User: The target is the ribonuclease P protein component from Mangrovibacterium.

Target sequence: MGEFCLSKSDRLHSKKLIGELFEQGESFFVFPLKVVFLKASFDDGKAVKAAFSVSKRNFKRAVKRNYLKRLMREAYRLNRPALSSFLDERGEQLSVMFIYAAKELRDYQTVEKGMLKALDKLKLMLGDPE

Starting nanobody, numbered sequentially rather than by an antibody scheme: EVQLVESGGGLVQTGGSLRLSCTASGSILNLRWVGWYRQVPGTQYELVAGITSRGRIAYEDSVKGRFTISRDNAKNTLYLQMNSLKPEDTGMYYCAGDQAFDLDVSWGQGTQVTVSS

This is the structural model for those sequences.
């Protein structure tokens, strides 16, 4: 079960790093997720550190925002090994934030489908055939 | 909030071409990401093509080689050139993008593309 854990070290906590992510990062949107990402350097050898956020403009109640954050974390947790392996093979490290940016609540299946597509697009955006 | 307005949709025969335009109310360079999305009613939005502020481009697999995304910064306009159109390309096409430091995505109202056999 350790390979599917989302531990503290897999999470992006630093306000400084999150600020740099928003200032310098690139982004894309794959419904229902907005993804912001930036190559980084971590001292602990982790390939990816991830954060999760929900637009407060669209969801004023914390219960709904927390529900959506849980869906994103679970979808990421179950599907993150492919991204980690991709980055490890390239010797690269990544800060990433997943933002639920859709206007309506969506179920786990919708969030997971979006997460899978987002993880594939991350690899594409980071890919460097030349 | 940036406003995005799409145009160029219409009815076209299989094999035909259309060019979609999306004009931003402010500088399109302020959009960290801007792209084209399509939806058939009752389905989820599908990314068709998008471009980052740094010029990185992504295409949906089924449109690669047929569709070309481009950006005219002076006109604050995003384009989608659609060639070799198929009935499966039928749908409502939306322009959507995000600004730096914003958690939201801004959407246009959409333009209909209908591809007949």
């Amino acid at each position: 079960m350790g390979e599917f854990c989302l531990s503290k070290s897999d999470r992006l906590h630093s306000k400084k790093l999150i600020g740099e992510l928003f200032e310098q990062g690139e982004s894309f949107f794959v419904f229902p997720l907005k993804v912001v990402f930036l190559k980084a350097s971590f001292d602990d050898g982790k390939a990816v550190k991830a954060a999760f956020s929900v637009s407060k403009r669209n969801f004023k109640r914390a219960v709904k925002r927390n529900y959506l954050k849980r869906l994103m974390r679970e979808a990421y947790r179950l599907n993150r090994p492919a991204l980690s392996s991709f980055l490890d093979e390239r010797g690269e490290q990544l800060s990433v934030m997943f933002i639920y940016a859709a206007k309506e609540l969506r179920d786990y299946q919708t969030v997971e489908k979006g997460m899978l597509k987002a993880l594939d697009k991350l690899k594409l955006m980071l890919g460097d055939p030349e | 909030e940036v406003q995005l307005v799409e145009s160029g949709g219409g009815l076209v025969q299989t094999g035909g071409s259309l060019r979609l335009s999306c004009t931003a109310s402010g500088s399109i360079l302020n959009l960290r990401w801007v792209g084209w999305y399509r939806q058939v009613p009752g389905t989820q939005y599908e990314l068709v093509a998008g471009i980052t502020s740094r010029g990185r481009i992504a295409y949906e697999d089924s449109v690669k080689g047929r569709f070309t995304i481009s950006r005219d910064n002076a006109k604050n306009t995003l384009y989608l050139q659609m060639n070799s159109l198929k009935p499966e390309d039928t749908g409502m096409y939306y322009c959507a993008g995000d600004q730096a430091f914003d958690l939201d995505v801004s959407w246009g109202q959409g333009t209909q593309v209908t591809v007949s056999s």

Model: All structures and binding effects discussed here are computed, not measured.

User: What does V105K do?

Model: Predicted binding is much weaker. In CDR3, Val105 packs against the target's Phe29, while the lysine variant has no reliable pose. A charged side chain probably suits that aromatic surface poorly.

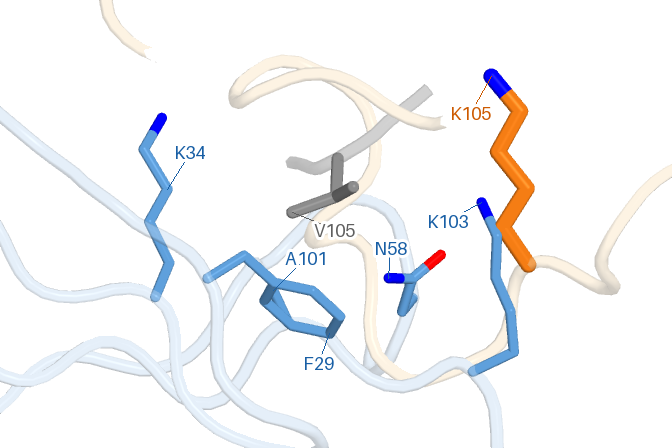
V105K overlaid on the earlier pose near target Phe29 and Lys34, with the old side chain gray, the new one orange and target residues blue. The close-ups each come from a single predicted structure, whose polar contacts are dashed; the text goes by what most predictions agree on, which may be fewer bonds.

User: What about R56G in CDR2?

Model: The predicted effect is strongly negative. Arg56 forms a salt bridge with the target's Glu26, hydrogen-bonds to the backbone of Met125 and packs against both. Glycine has no side chain to do this, and the model finds no convincing pose.

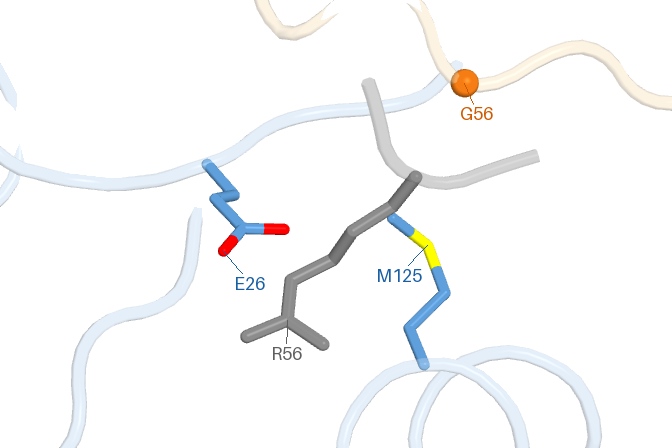
R56G with target Glu26 and Met125.

User: And R56G together with T52N?

Model: This is computed to be unfavorable, though less so than R56G alone. Thr52 only grazes the target's Glu26, Ser27 and Met125, and neither new residue keeps a steady contact. The binder's Glu1 gains a salt bridge to target Arg57, but why asparagine softens the loss is unclear.

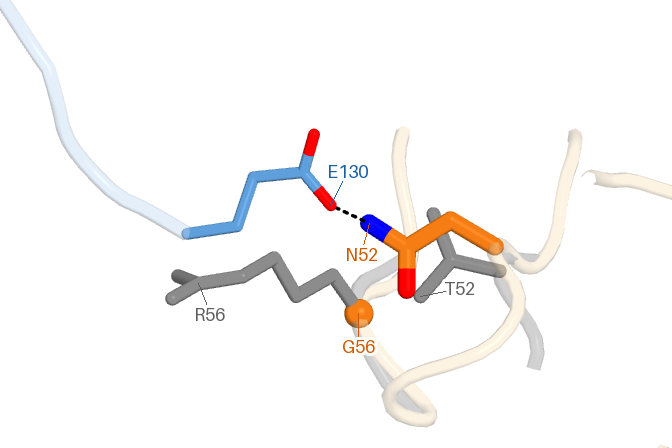
T52N and R56G, with the old binder overlaid on the new pose and target Glu130 shown.

User: How does T52I with R56P fare?

Model: Predicted binding is far weaker. Ile52 only brushes the target's Met125, and Pro56 replaces none of the arginine's contacts. Losing Arg56 is again the likely cost, so the starting design remains the current lead.

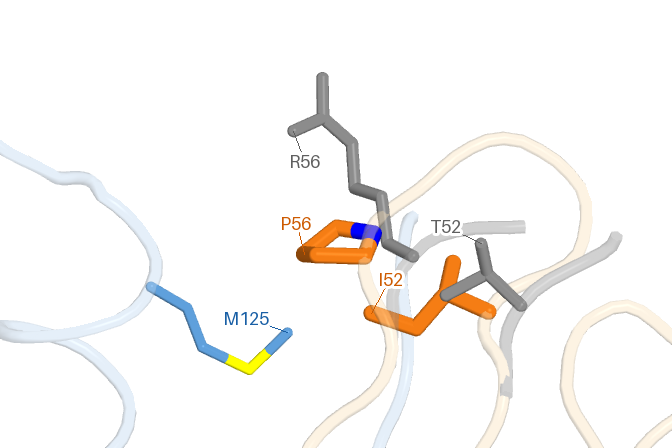
T52I and R56P near target Met125, with the old binder overlaid on the new pose.

User: What happens with R32F and W33Q in CDR1?

Model: The pair is computed to be highly unfavorable. Arg32 hydrogen-bonds to the target's Phe22 backbone, and Trp33 lies across Ser27, Phe28, Phe29 and Met125. The variant has no dependable pose. Losing the broad tryptophan ring is a plausible cause, though neither substitution is tested alone.

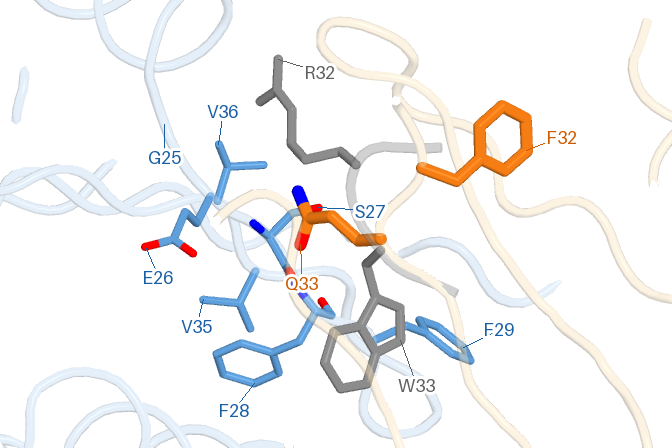
R32F and W33Q overlaid on the earlier pose, beside target Ser27, Phe28 and Phe29.

User: What does A100R do in CDR3?

Model: Predicted binding is stronger, and this variant becomes the current lead. Ala100 makes no lasting contact, whereas arginine reaches the target's Glu23 and packs against it, perhaps helped by their opposite charges. The backbones of binder Leu103 and Asp104 also gain hydrogen bonds to target Lys34.

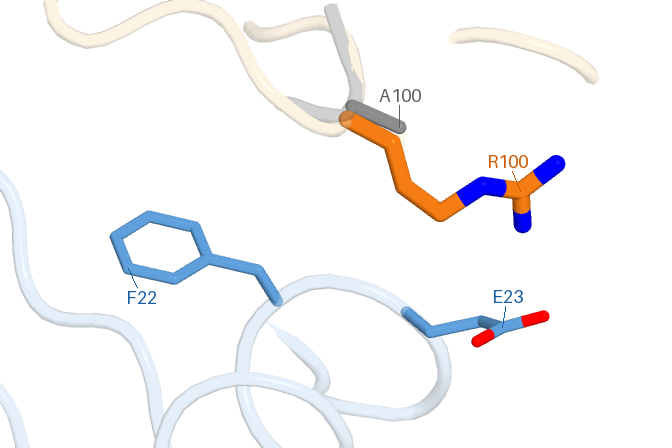
A100R with target Phe22 and Glu23.

User: What about F101L with L103P?

Model: The predicted effect is strongly negative, with no reliable pose. Phe101 rests on the target's Phe22 and Glu23, and Leu103 on Phe22, Ser55 and Ile99. Shrinking both probably weakens this packing, and proline may also distort the loop.

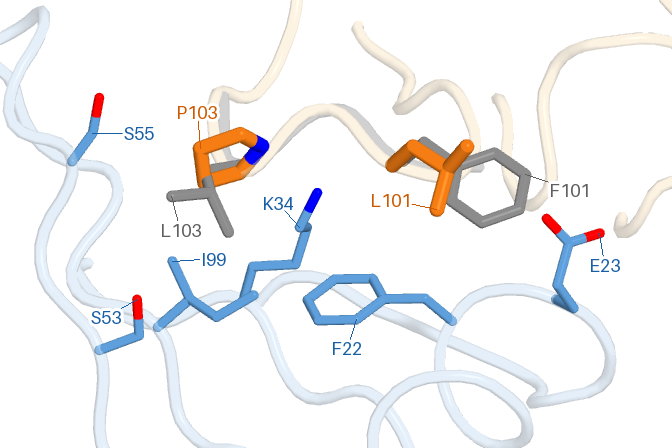
F101L and L103P with target Phe22, Glu23, Ser55 and Ile99.

User: And R32Q with A58L?

Model: Predicted binding is much stronger, so both join Arg100 in the current lead. Arg32 sits near the target's Lys34, a like charge, while neutral Gln32 hydrogen-bonds to Ser27. In CDR2, Ala58 scarcely reaches target Met125, but leucine packs against Phe28, Lys121, Leu124 and Met125. Relieved repulsion and added hydrophobic contact may both contribute; their shares cannot be separated.

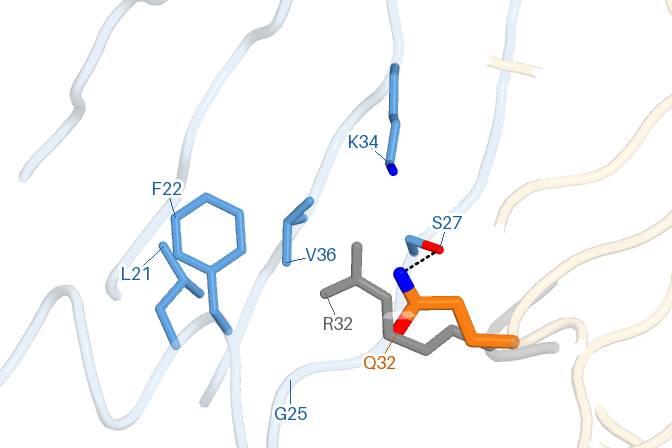
R32Q with target Phe22, Ser27, Lys34 and Val36.

User: How does L58F with L103Q compare?

Model: It is computed to be very unfavorable. Phe58 keeps only the target's Met125 among leucine's partners, perhaps because the ring fits poorly. Polar Gln103 makes a backbone hydrogen bond to target Lys34 but gives up the packing on Phe22, Ser55 and Ile99. Either loss could matter.

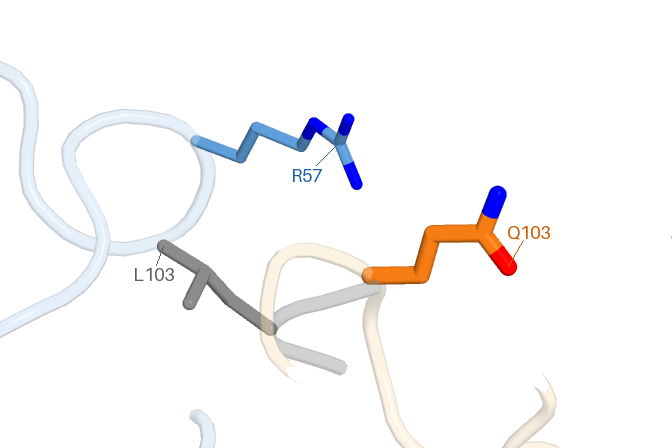
L103Q and target Arg57, with the old binder overlaid on the new pose.

User: What does Q99K do?

Model: Predicted binding is essentially unchanged, and the current lead stays. Gln99 lightly touches the target's Lys34, and Lys99 hydrogen-bonds to it through the backbone, which suggests the side chain matters little.

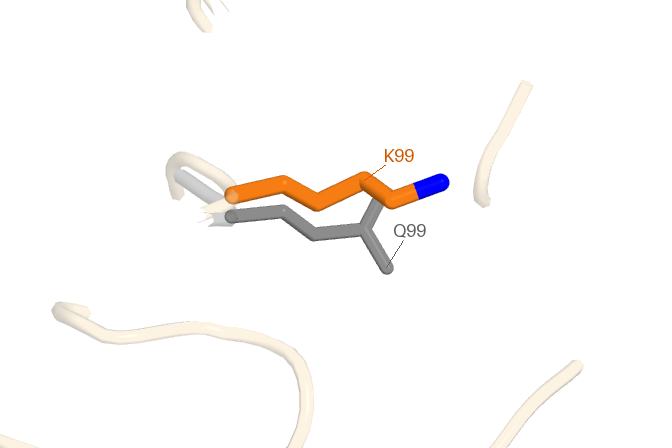
Q99K, with no target residue near enough to show.

User: And F101Y?

Model: The predicted effect is neutral, so it is not kept. Tyrosine packs on the target's Phe22 and Glu23 as phenylalanine does, and its hydroxyl offers no evident gain.

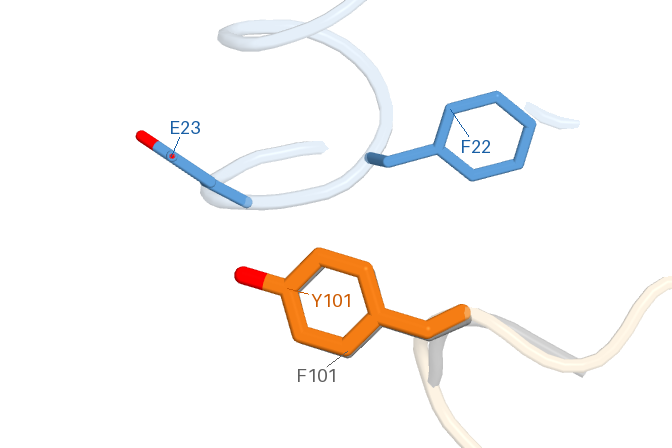
F101Y with target Phe22 and Glu23.

User: What about D98T with D104G?

Model: Predicted binding stays about the same, as does the current lead. Thr98 still packs on the target's Lys34 but loses aspartate's salt bridge to it and hydrogen bond to Ser27. Gly104 gives up a salt bridge to target Arg57 and a hydrogen bond to Asn58. New hydrogen bonds from binder Gln32 and Gln99 may compensate, or these salt bridges may contribute little.

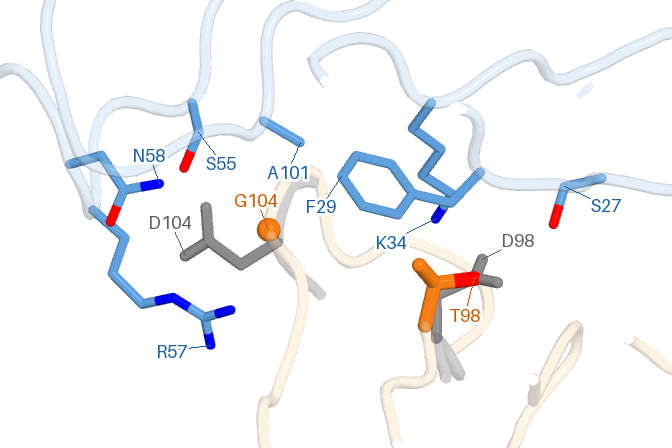
D98T and D104G with target Ser27, Lys34, Arg57 and Asn58.

User: How do T52S and D98S fare?

Model: The pair is computed to be favorable, and both enter the current lead. Ser52 grazes the same target residues as threonine, while Ser98 swaps the salt bridge with target Lys34 for a hydrogen bond. The binder's Trp33 regains packing on Met125, and its Gln32 bonds to the Gly25 backbone. Smaller side chains may let the loops settle better, but neither substitution can be credited alone.

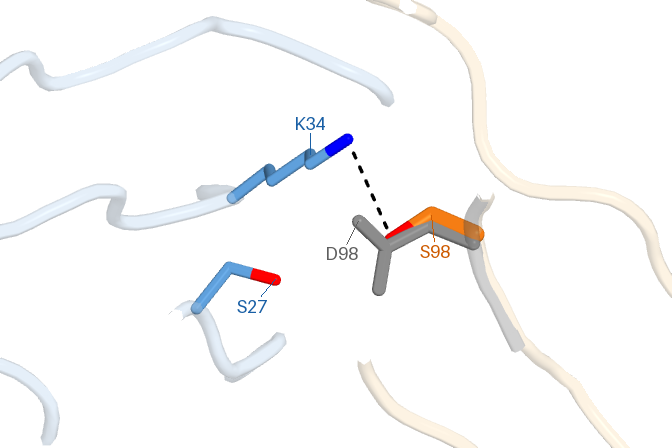
D98S with target Ser27 and Lys34.

User: What happens with F101Y and D104G on this lead?

Model: The predicted effect is negligible, and neither is carried forward. Tyr101 preserves the packing on the target's Phe22 and Glu23. Gly104 loses hydrogen bonds to target Ser55 and Asn58 and the salt bridge to Arg57, again suggesting that Asp104 is dispensable.

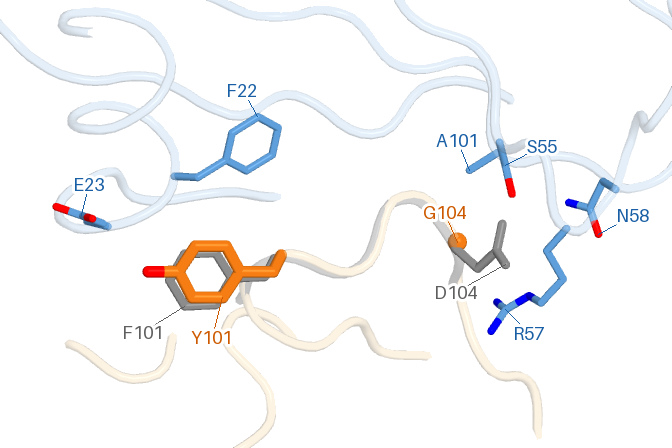
F101Y and D104G with target Phe22, Glu23, Ser55, Arg57 and Asn58.

User: And L58Q with D102Q?

Model: Predicted binding is much weaker. Gln58 hydrogen-bonds to the target's Lys121 but abandons leucine's hydrophobic packing, and binder Trp33 and Arg56 stop packing on Met125. Gln102 keeps aspartate's backbone hydrogen bond to target Lys34, so position 58 is the likelier cause.

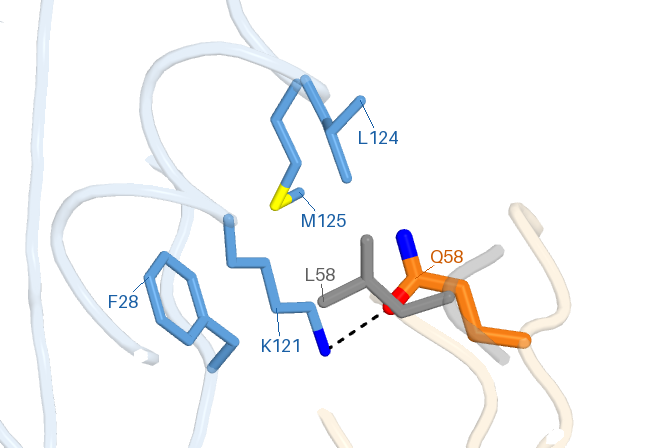
L58Q with target Phe28, Lys121, Leu124 and Met125.

User: What about Y59F with V105A?

Model: This variant is computed to be unfavorable. Phe59 retains the backbone hydrogen bond to the target's Lys121, and Ala105 still packs on Phe29, so the contacts offer no clear explanation. Alanine may simply cover less of the ring than valine does.

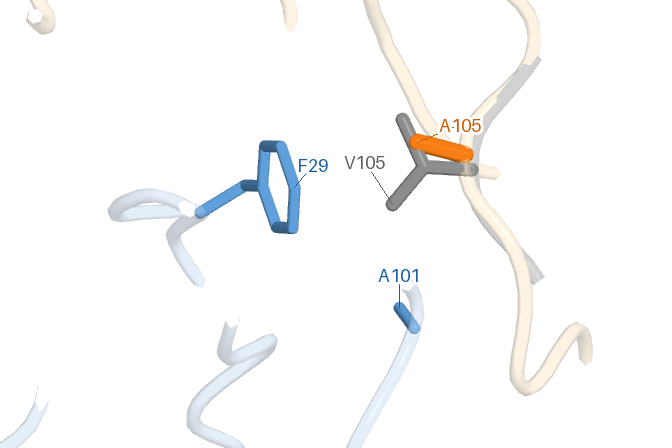
V105A with target Phe29 and Ala101.

User: What do L58R and D104K do?

Model: The predicted effect is strongly negative, and no trustworthy pose emerges. Arginine would replace leucine's hydrophobic packing with a positive charge beside the target's Lys121. Lys104 would turn the salt bridge with target Arg57 into a pairing of like charges. Either could be responsible.

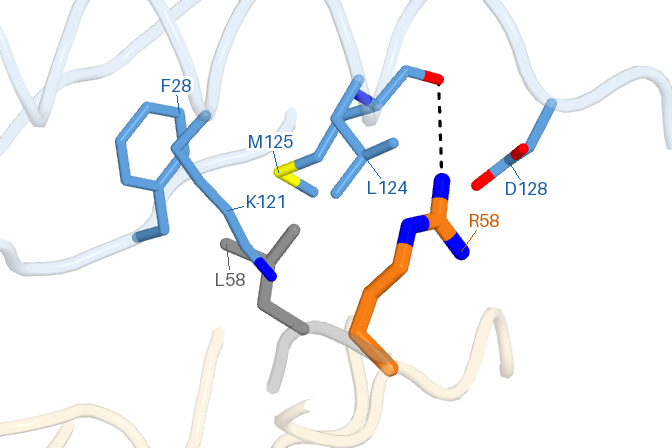
L58R with target Phe28, Lys121, Leu124 and Met125.

User: Which design is best overall, and what does this target want?

Model: The best carries R32Q, T52S, A58L, D98S and A100R. Its predicted binding is much stronger than the starting design's, and its interface is modelled with confidence.

Final sequence: EVQLVESGGGLVQTGGSLRLSCTASGSILNLQWVGWYRQVPGTQYELVAGISSRGRILYEDSVKGRFTISRDNAKNTLYLQMNSLKPEDTGMYYCAGSQRFDLDVSWGQGTQVTVSS

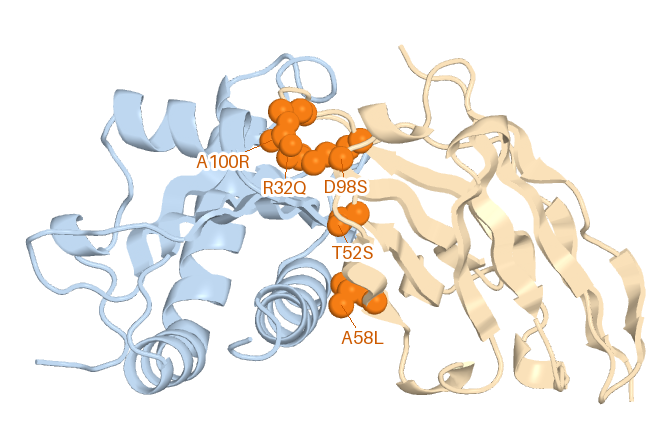
The final complex, with the target pale blue, the binder pale orange and the side chains that differ from the start as orange spheres.

The predictions favor hydrophobic cover along the target's Phe28 and Phe29 strand and the neighboring helix. The binder's Trp33 spans both rings and Met125, Val105 joins framework Tyr37 and Trp107 on Phe29, and Leu58 fills the patch of Phe28, Lys121, Leu124 and Met125. Around target Phe22, they favor leucine at binder position 103 and phenylalanine or tyrosine at 101.

Arginine suits the acidic spots, with binder Arg54 and Arg56 at target Glu26, and Arg100 at Glu23. Near target Ser27 and Lys34, the best design uses neutral polar Gln32 and Ser98, though each arrives with another substitution. Binder position 99 tolerates lysine, and 104 appears to tolerate glycine.

The predictions argue against removing Arg56 or putting lysine at binder position 105. On the less certain evidence of paired substitutions, they also disfavor polar, charged or aromatic replacements for Leu58, loss of Trp33 or Leu103, and a positive charge facing the target's Arg57.